The target was FlgB from Gammaproteobacteria, a protein of the rod in the flagellar basal body. Its site was largely helical: Ile31, Leu93, Met97, Leu100, Ala101 and Val104 formed a hydrophobic surface, bordered by Gln24, Gln35, Tyr107 and Arg108, once its sequence was numbered from the first residue shown.

FlgB sequence, possibly a single domain: MIEDIGGITSKLVSLALDVASQRQQVIANNIANAQTANFAPQRVRFETLLDDVLTHSVQPNDEEPMAERLGRIRERLQAGELIEASGDNEVKLDLEMARLAENVLRYRALLEGMSKRGSVIKLAITEGK

Starting nanobody: QVQLQESGGGLVQAGGSLRLSCAASGSTFTFNIMGWYRQAPGKQRELVAVIVGPNTYVADSVKGRFTISRDNAKNTVYLQMDSLRPEDTAVYYCNAIRMGRNPEMYWGQGTQVTVSS

Predicted starting complex, target first:
């Protein structure tokens, strides 16, 4: 029996941290392969999925709890299904380094904001738009 | 507390060379990624060179003139700058990134490099 104790805030923050951790690895792998022939850089897709969850939860006649929708995103993340080709045909090292820096800052903001739950959720939603 | 300290900057004539050093203190762990950025007056900070594990990369604007290296035993990264040009004038910043469950990014205070014509 899965209980919704801990609220949606806790589940969203935990998911956002897991996404940021996977992004760290994907970006690091892109950087490590900057000179690898025929390497296509990858990315982690999350924000459109999160937006779908948030937008869908305000629709009439939808009775599925948001916690179950977030759980499906987590399952897809754990299965590696959120990793996709970035669309670039080569690694652009300066852009990958900038994306890594942004991701480190986001990860640390999420960690720091665990004691300030309301602010962390607001940050995650705003950055996703 | 991890701190990065750059050294080796200064004034040099065009065509000259400088070697920058950046020593990391306050940690015994090896950083996954270390690199050099520069910022000229009125411009954005830009990546100059990075070392990731055994691999090194340099920006196109300095390829063939600059070389990055590291000494893991001293927890130090170096930037060898040859054939310096006036457009290389900037503050040069050391950067280091720790990966893993508690990722963190560190910056040095910067060292001025001035290349006179």
């Amino acid at each position: 029996m899965i209980e919704d104790i801990g609220g949606i805030t806790s589940k969203l923050v935990s998911l956002a941290l897991d996404v940021a951790s996977q992004r760290q690895q994907v970006i690091a792998n892109n950087i490590a392969n900057a000179q690898t022939a025929n390497f296509a850089p990858q990315r982690v897709r999350f924000e459109t999925l999160l937006d779908d969850v948030l937008t869908h939860s305000v629709q009439p006649n939808d009775e599925e709890p948001m916690a179950e929708r977030l759980g499906r995103i987590r399952e897809r993340l754990q299965a590696g299904e959120l990793i996709e080709a970035s669309g670039d045909n080569e690694v652009k090292l300066d852009l990958e380094m900038a994306r890594l820096a942004e991701n480190v800052l986001r990860y640390r903001a999420l960690l720091e904001g665990m004691s300030k739950r309301g602010s962390v959720i607001k940050l995650a939603i705003t950055e996703g738009k | 507390q991890v701190q990065l300290q750059e050294s080796g900057g200064g004034l040099v004539q065009a065509g000259g060379s400088l070697r920058l050093s950046c020593a990391a203190s306050g940690s015994t762990f090896t950083f996954n990624i270390m690199g050099w950025y520069r910022q000229a007056p009125g411009k954005q900070r830009e990546l100059v060179a990075v070392i990731v594990g055994p691999n090194t990369y340099v920006a196109d604007s300095v390829k063939g003139r600059f070389t990055i290296s590291r000494d893991n035993a001293k927890n130090t990264v170096y930037l060898q700058m040859d054939s310096l040009r006036p457009e290389d004038t900037a503050v040069y910043y050391c950067n280091a990134i720790r990966m893993g469950r508690n990722p963190e990014m560190y910056w040095g205070q910067g060292t001025q490099v001035t290349v006179s014509s």

Nanobody positions were also counted sequentially, without an antibody numbering scheme. All structures and effects on binding were computed, and are best taken as plausible estimates, since nothing was measured. At the start, the binder's CDR2 and framework Leu47 covered the region around the target's Ile31, Leu93 and Met97, while CDR3 reached from Gln24 to Arg108. Each mutant was made from the running best and compared with it.

## Mutant 1: N55S+P103Y+E104F

N55S+P103Y+E104F was a far poorer predicted binder than the starting design. In CDR3, Pro103 had packed against the target's Val104 and Tyr107, and Glu104 had formed a salt bridge with Arg108; Asn55 in CDR2 only grazed Ala32. The mutant could not be placed reliably, so its contacts were unknown. Adjacent aromatic rings may have crowded the helix, although no mutation was tested alone.

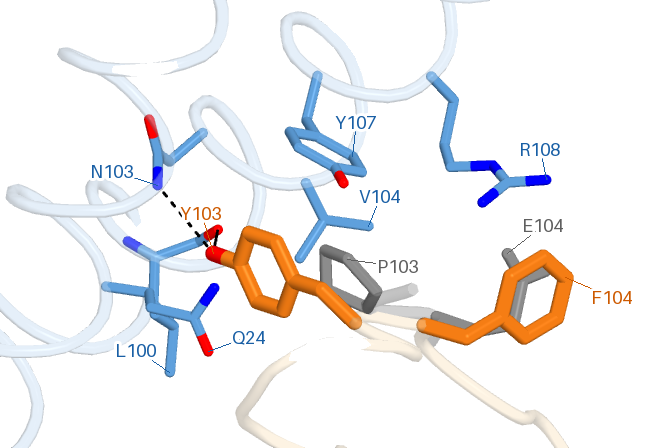
P103Y and E104F near FlgB Val104, Tyr107 and Arg108, with old side chains in gray, new ones in orange and target residues in blue. Each close-up shows one of several predicted models, with close polar atoms joined by dashes; the text follows the consensus of the predictions, so the two can differ.

## Mutant 2: T56A+Y57F

T56A+Y57F was predicted to be very damaging. In CDR2, Thr56 had hardly touched the target's Gln35, but Tyr57 had hydrogen-bonded to the backbone of Ile31 and Ala32 while resting against Ala34, Gln35 and Leu93. Phenylalanine lacks the tyrosine hydroxyl, and the loss of this polar group may explain why no convincing pose emerged.

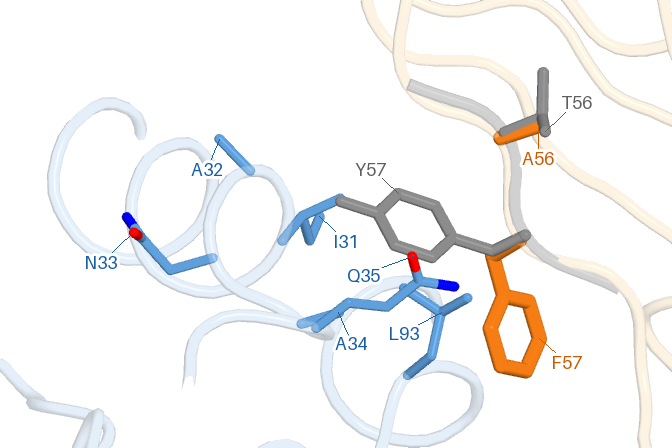
Y57F and T56A, laid onto the earlier pose, near FlgB Ile31, Ala32, Gln35 and Leu93.

## Mutant 3: N55F+R98H+E104D

N55F+R98H+E104D was expected to hurt binding badly. The binder's Asn55 had been peripheral, and Arg98 in CDR3 had no consistent target contact. Aspartate preserved the charge of Glu104 with a shorter reach toward the target's Arg108. With the pose unresolved, retaining that charge was evidently not enough in this combination, but the cause remained unclear.

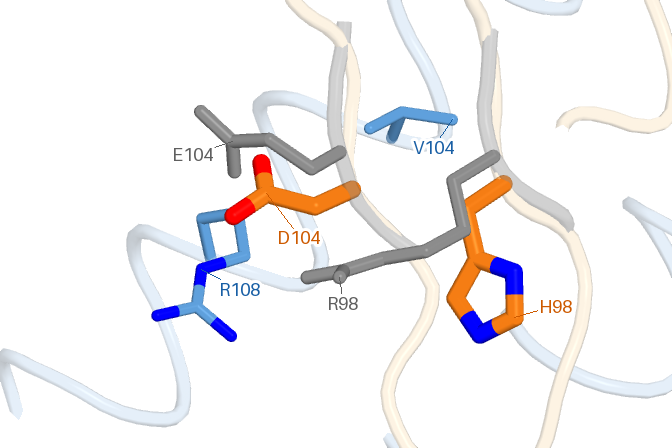
E104D and R98H, with FlgB Val104 and Arg108.

## Mutant 4: G100L+R101W

G100L+R101W was predicted to diminish binding sharply, leaving no dependable pose. Both CDR3 residues had hydrogen-bonded through their backbones, Gly100 to the target's Gln24 and Arg101 to Tyr107. Such bonds depend on loop shape, and because glycine adopts conformations that other residues resist, bulky replacements may have distorted the loop.

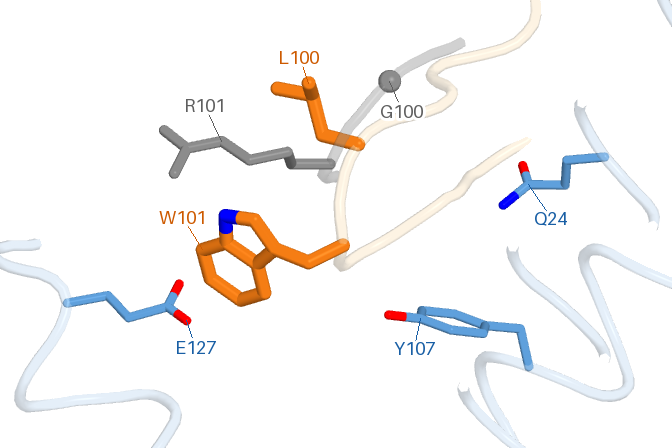
R101W and G100L near FlgB Gln24, Tyr107 and Glu127.

## Mutant 5: V50T+V52T+R101I

For V50T+V52T+R101I, the prediction was severely harmful. In CDR2, Val50 had lain against the target's Leu93 and Met97, and Val52 against Ile31. Threonine resembles valine in shape but would bring hydroxyls onto this oily surface, a plausible reason why the pose became uncertain. Replacing Arg101, whose backbone had bonded to Tyr107, could also have contributed.

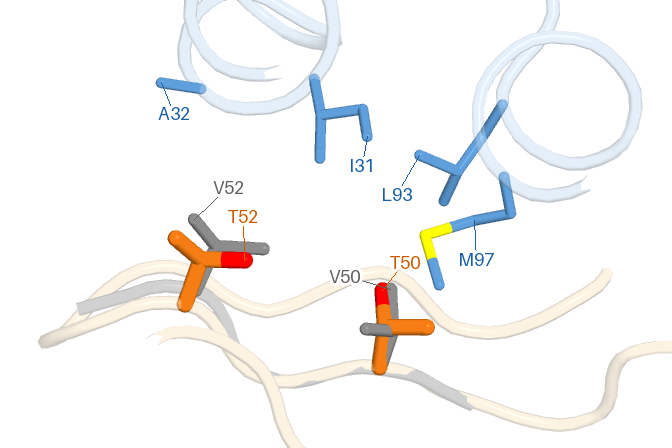
V50T and V52T, laid onto the earlier pose, near FlgB Ile31, Leu93 and Met97.

## Mutant 6: V50T+T56V

V50T+T56V gave a much poorer predicted binder, with no trustworthy placement. The binder's Thr56 had merely brushed the target's Gln35, whereas Val50 had covered Leu93 and Met97. The recurrence of V50T suggested that polarity was unwelcome there, without ruling out an effect of T56V.

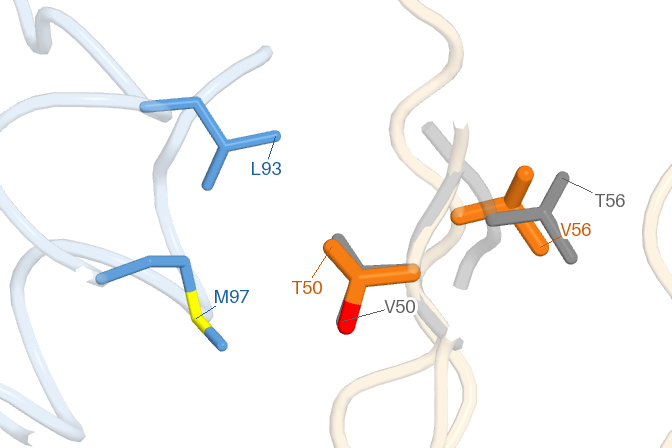
V50T and T56V, laid onto the earlier pose, with FlgB Leu93 and Met97.

## Mutant 7: N102S+P103S

N102S+P103S was expected to hurt binding. In CDR3, Asn102 had lightly touched the target's Arg108 and Leu111, while Ser102 had no lasting contact. The binder adopted a different pose, in which Ser103 hydrogen-bonded to Asp94 and packed against Met97, far along the helix from Pro103's partners, Val104 and Tyr107. Proline's rigid ring may have held the loop in its original register, and the new bonds apparently did not compensate.

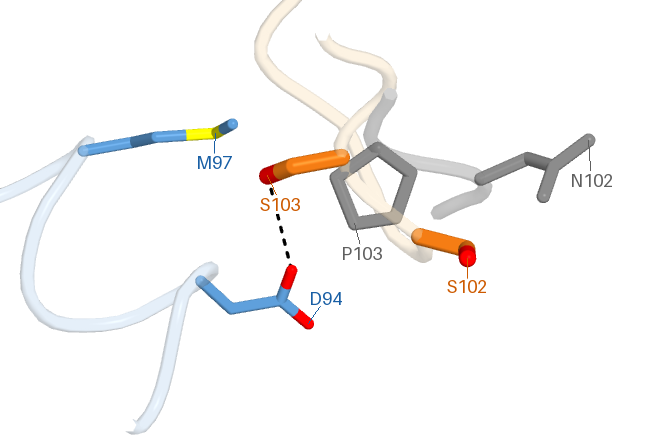
P103S and N102S, with the old binder laid onto the new pose, near FlgB Asp94 and Met97.

## Mutant 8: G100H+P103F

G100H+P103F was predicted to be highly damaging. It placed large rings at two compact CDR3 positions: Gly100, bonded to the target's Gln24, and Pro103, seated against Val104 and Tyr107. No reliable complex was obtained, consistent with a loop that needed the distinctive backbone geometry of glycine, proline or both.

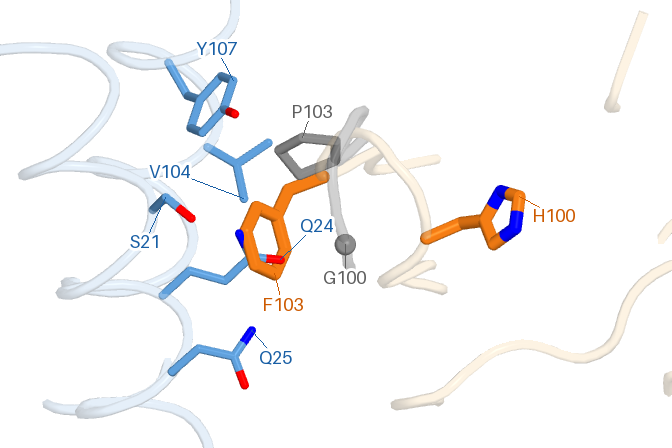
P103F and G100H, laid onto the earlier pose, near FlgB Gln24, Val104 and Tyr107.

## Mutant 9: G53N+E104S

G53N+E104S was predicted to boost binding, and became the running best. Neither glycine nor asparagine at CDR2 position 53 made steady contact. Ser104 gave up the salt bridge to the target's Arg108 and only skimmed that residue and Val104, but the backbone of the binder's Pro103 gained a hydrogen bond to Arg108. Val52 meanwhile lost its packing on the target's Ile31.

The salt bridge was therefore dispensable in this model. A small side chain may have let Arg108 approach the loop backbone, although an indirect effect of G53N could not be excluded.

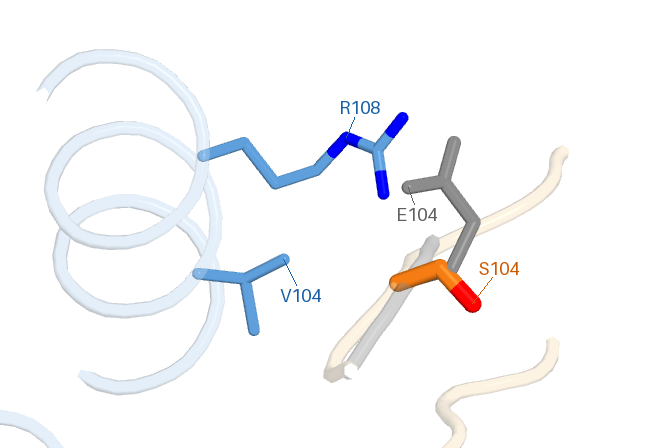
E104S beside FlgB Val104 and Arg108.

## Mutant 10: R101I+P103W

Against the new running best, R101I+P103W was predicted to be very harmful. The binder's Arg101 now made only glancing contact with the target's Tyr107, but Pro103 both packed against Val104 and Tyr107 and bonded to Arg108. Tryptophan probably could not reproduce that close fit, though the lack of a credible pose left this an inference.

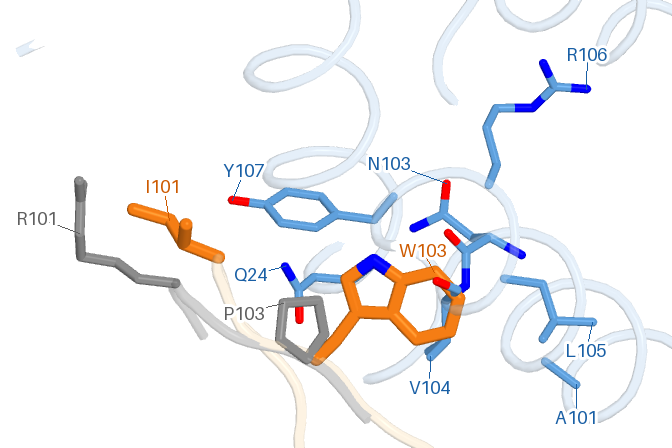
P103W and R101I, laid onto the earlier pose, near FlgB Gln24, Val104 and Tyr107.

## Mutant 11: N95F+G100W

N95F+G100W was a far poorer predicted binder and could not be positioned with confidence. Asn95, at the base of CDR3, had scarcely met the target's Met97, while Gly100 still bonded to Gln24. As with leucine and histidine, a side chain at position 100 may have been incompatible with the loop's shape.

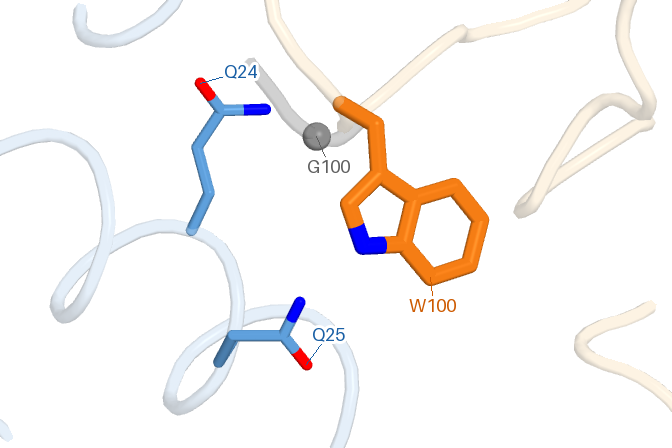
G100W near FlgB Gln24 and Gln25.

## Mutant 12: V50F+Y57N

V50F+Y57N was expected to hurt binding greatly, and yielded no clear pose. In the running best, the binder's Val50 packed against the target's Leu93 and Met97, and Tyr57 against Gln35 and Leu93. Phenylalanine may have overfilled the space at position 50, while asparagine removed a ring at 57; this mutant alone could not separate the two.

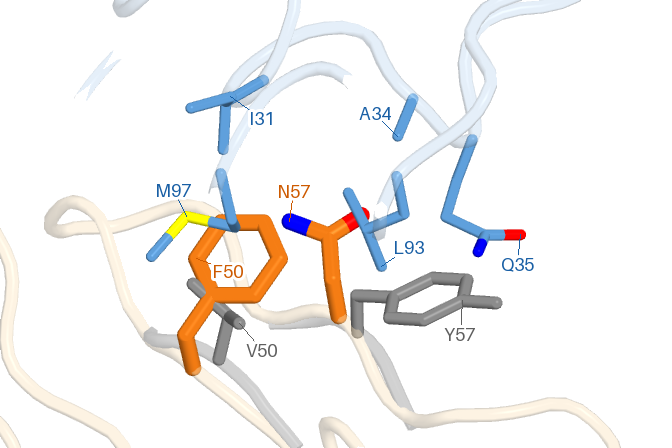
Y57N and V50F near FlgB Ile31, Gln35, Leu93 and Met97.

## Mutant 13: N55K+M99L

N55K+M99L was predicted to be advantageous, and both mutations were carried forward. In CDR2, Lys55 kept the hydrogen bond that Asn55 had by then formed with the backbone of the target's Ala32. In CDR3, Met99 had lain against Gln24, Gln25 and Ala28, whereas Leu99 contacted Gln24 and Leu100. Branched leucine may have suited this hydrophobic neighbour better, though the gain belonged to the pair.

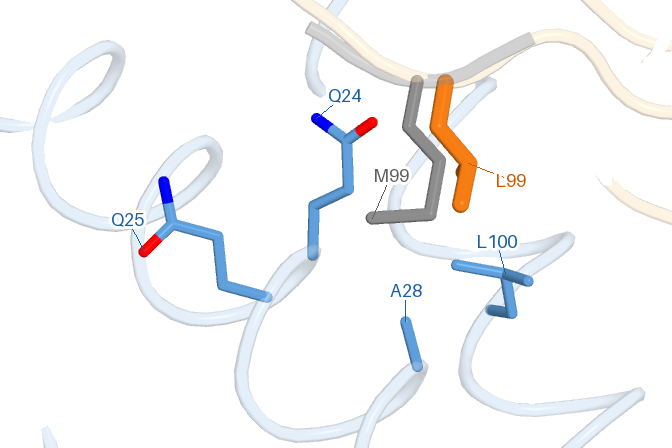
M99L among FlgB Gln24, Gln25, Ala28 and Leu100.

## Mutant 14: I33V+T56A+Y57N

I33V+T56A+Y57N was a better predicted binder and replaced the running best. In CDR1, Val33 retained isoleucine's contact with the target's Met97 and added Leu100. Ala56, like threonine, just grazed Gln35. Tyr57 had again been bonded to the backbone of Ile31 and Ala32; Asn57 kept the Ile31 bond and the packing against Ala34, Gln35 and Leu93.

Elsewhere, the binder's Leu47 gained contact with Met97, and Val50 and Val52 with Ile31, while Lys55 lost its bond to Ala32 and Met105 its contact with Leu105. Smaller side chains may have let the hydrophobic surfaces settle together. T56A and Y57N were thus acceptable here, which cast suspicion on Y57F in mutant 2 and V50F in mutant 12.

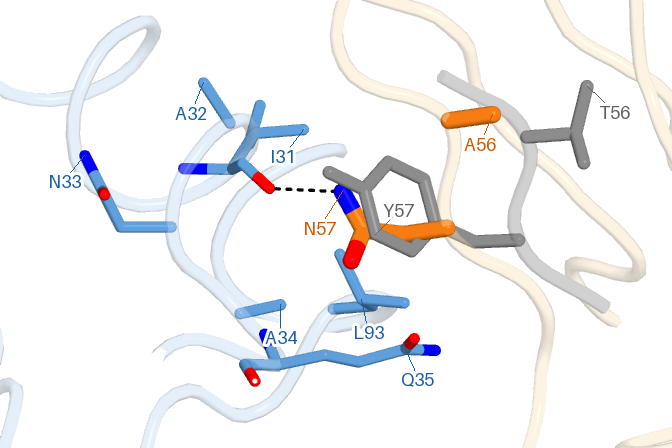
Y57N and T56A near FlgB Ile31, Ala34, Gln35 and Leu93.

## Mutant 15: I97L+L99F+S104L

I97L+L99F+S104L, all in CDR3, was predicted to diminish binding. Leu97 met the target's Leu100 as isoleucine had, and the binder's Leu104 touched Val104 and Arg108 as faintly as serine. Phe99 extended its packing beyond Gln24 and Leu100 to Gln25 and Ala28, but Gly100 lost its backbone bond to Gln24. The larger ring may have displaced the loop at the cost of that bond.

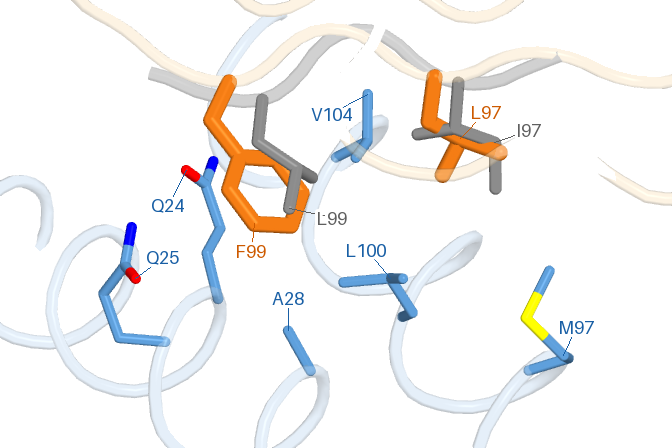
L99F and I97L near FlgB Gln24, Gln25, Ala28 and Leu100.

## The resulting design

Mutant 14 was the best overall, carrying I33V+G53N+N55K+T56A+Y57N+M99L+E104S. It was a far better predicted binder than the starting nanobody, and its interface was modelled with confidence.

Final sequence: QVQLQESGGGLVQAGGSLRLSCAASGSTFTFNVMGWYRQAPGKQRELVAVIVNPKANVADSVKGRFTISRDNAKNTVYLQMDSLRPEDTAVYYCNAIRLGRNPSMYWGQGTQVTVSS

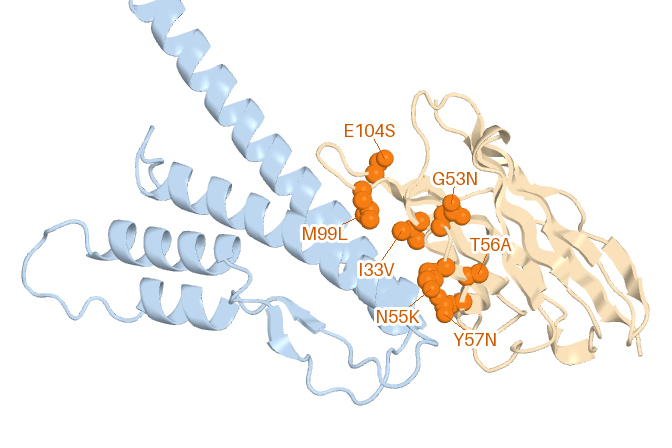
The final complex, with FlgB in pale blue, the binder in pale orange and side chains that differ from the start as orange spheres.

The predictions favored modestly sized aliphatic side chains over the target's Ile31, Leu93, Met97 and Leu100, supplied by the binder's Val33, Leu47, Val50, Val52, Ile97 and Leu99, with Met105 against Ala101. At binder position 57, they favored a side chain able to hydrogen-bond to the Ile31 backbone, such as asparagine or tyrosine. In CDR3, they favored Gly100 for its backbone bond to Gln24, and Pro103 for packing on Val104 and Tyr107 and bonding to Arg108, followed by a small serine with no need for a salt bridge.

The changes to avoid, each seen only in combination, were threonine or phenylalanine at binder position 50, phenylalanine at 57 or 99, and replacement of Gly100, Arg101 or Pro103. Every mutant that introduced a new aromatic side chain was a poorer predicted binder, suggesting that this site rewarded close fit and preserved loop shape over added bulk.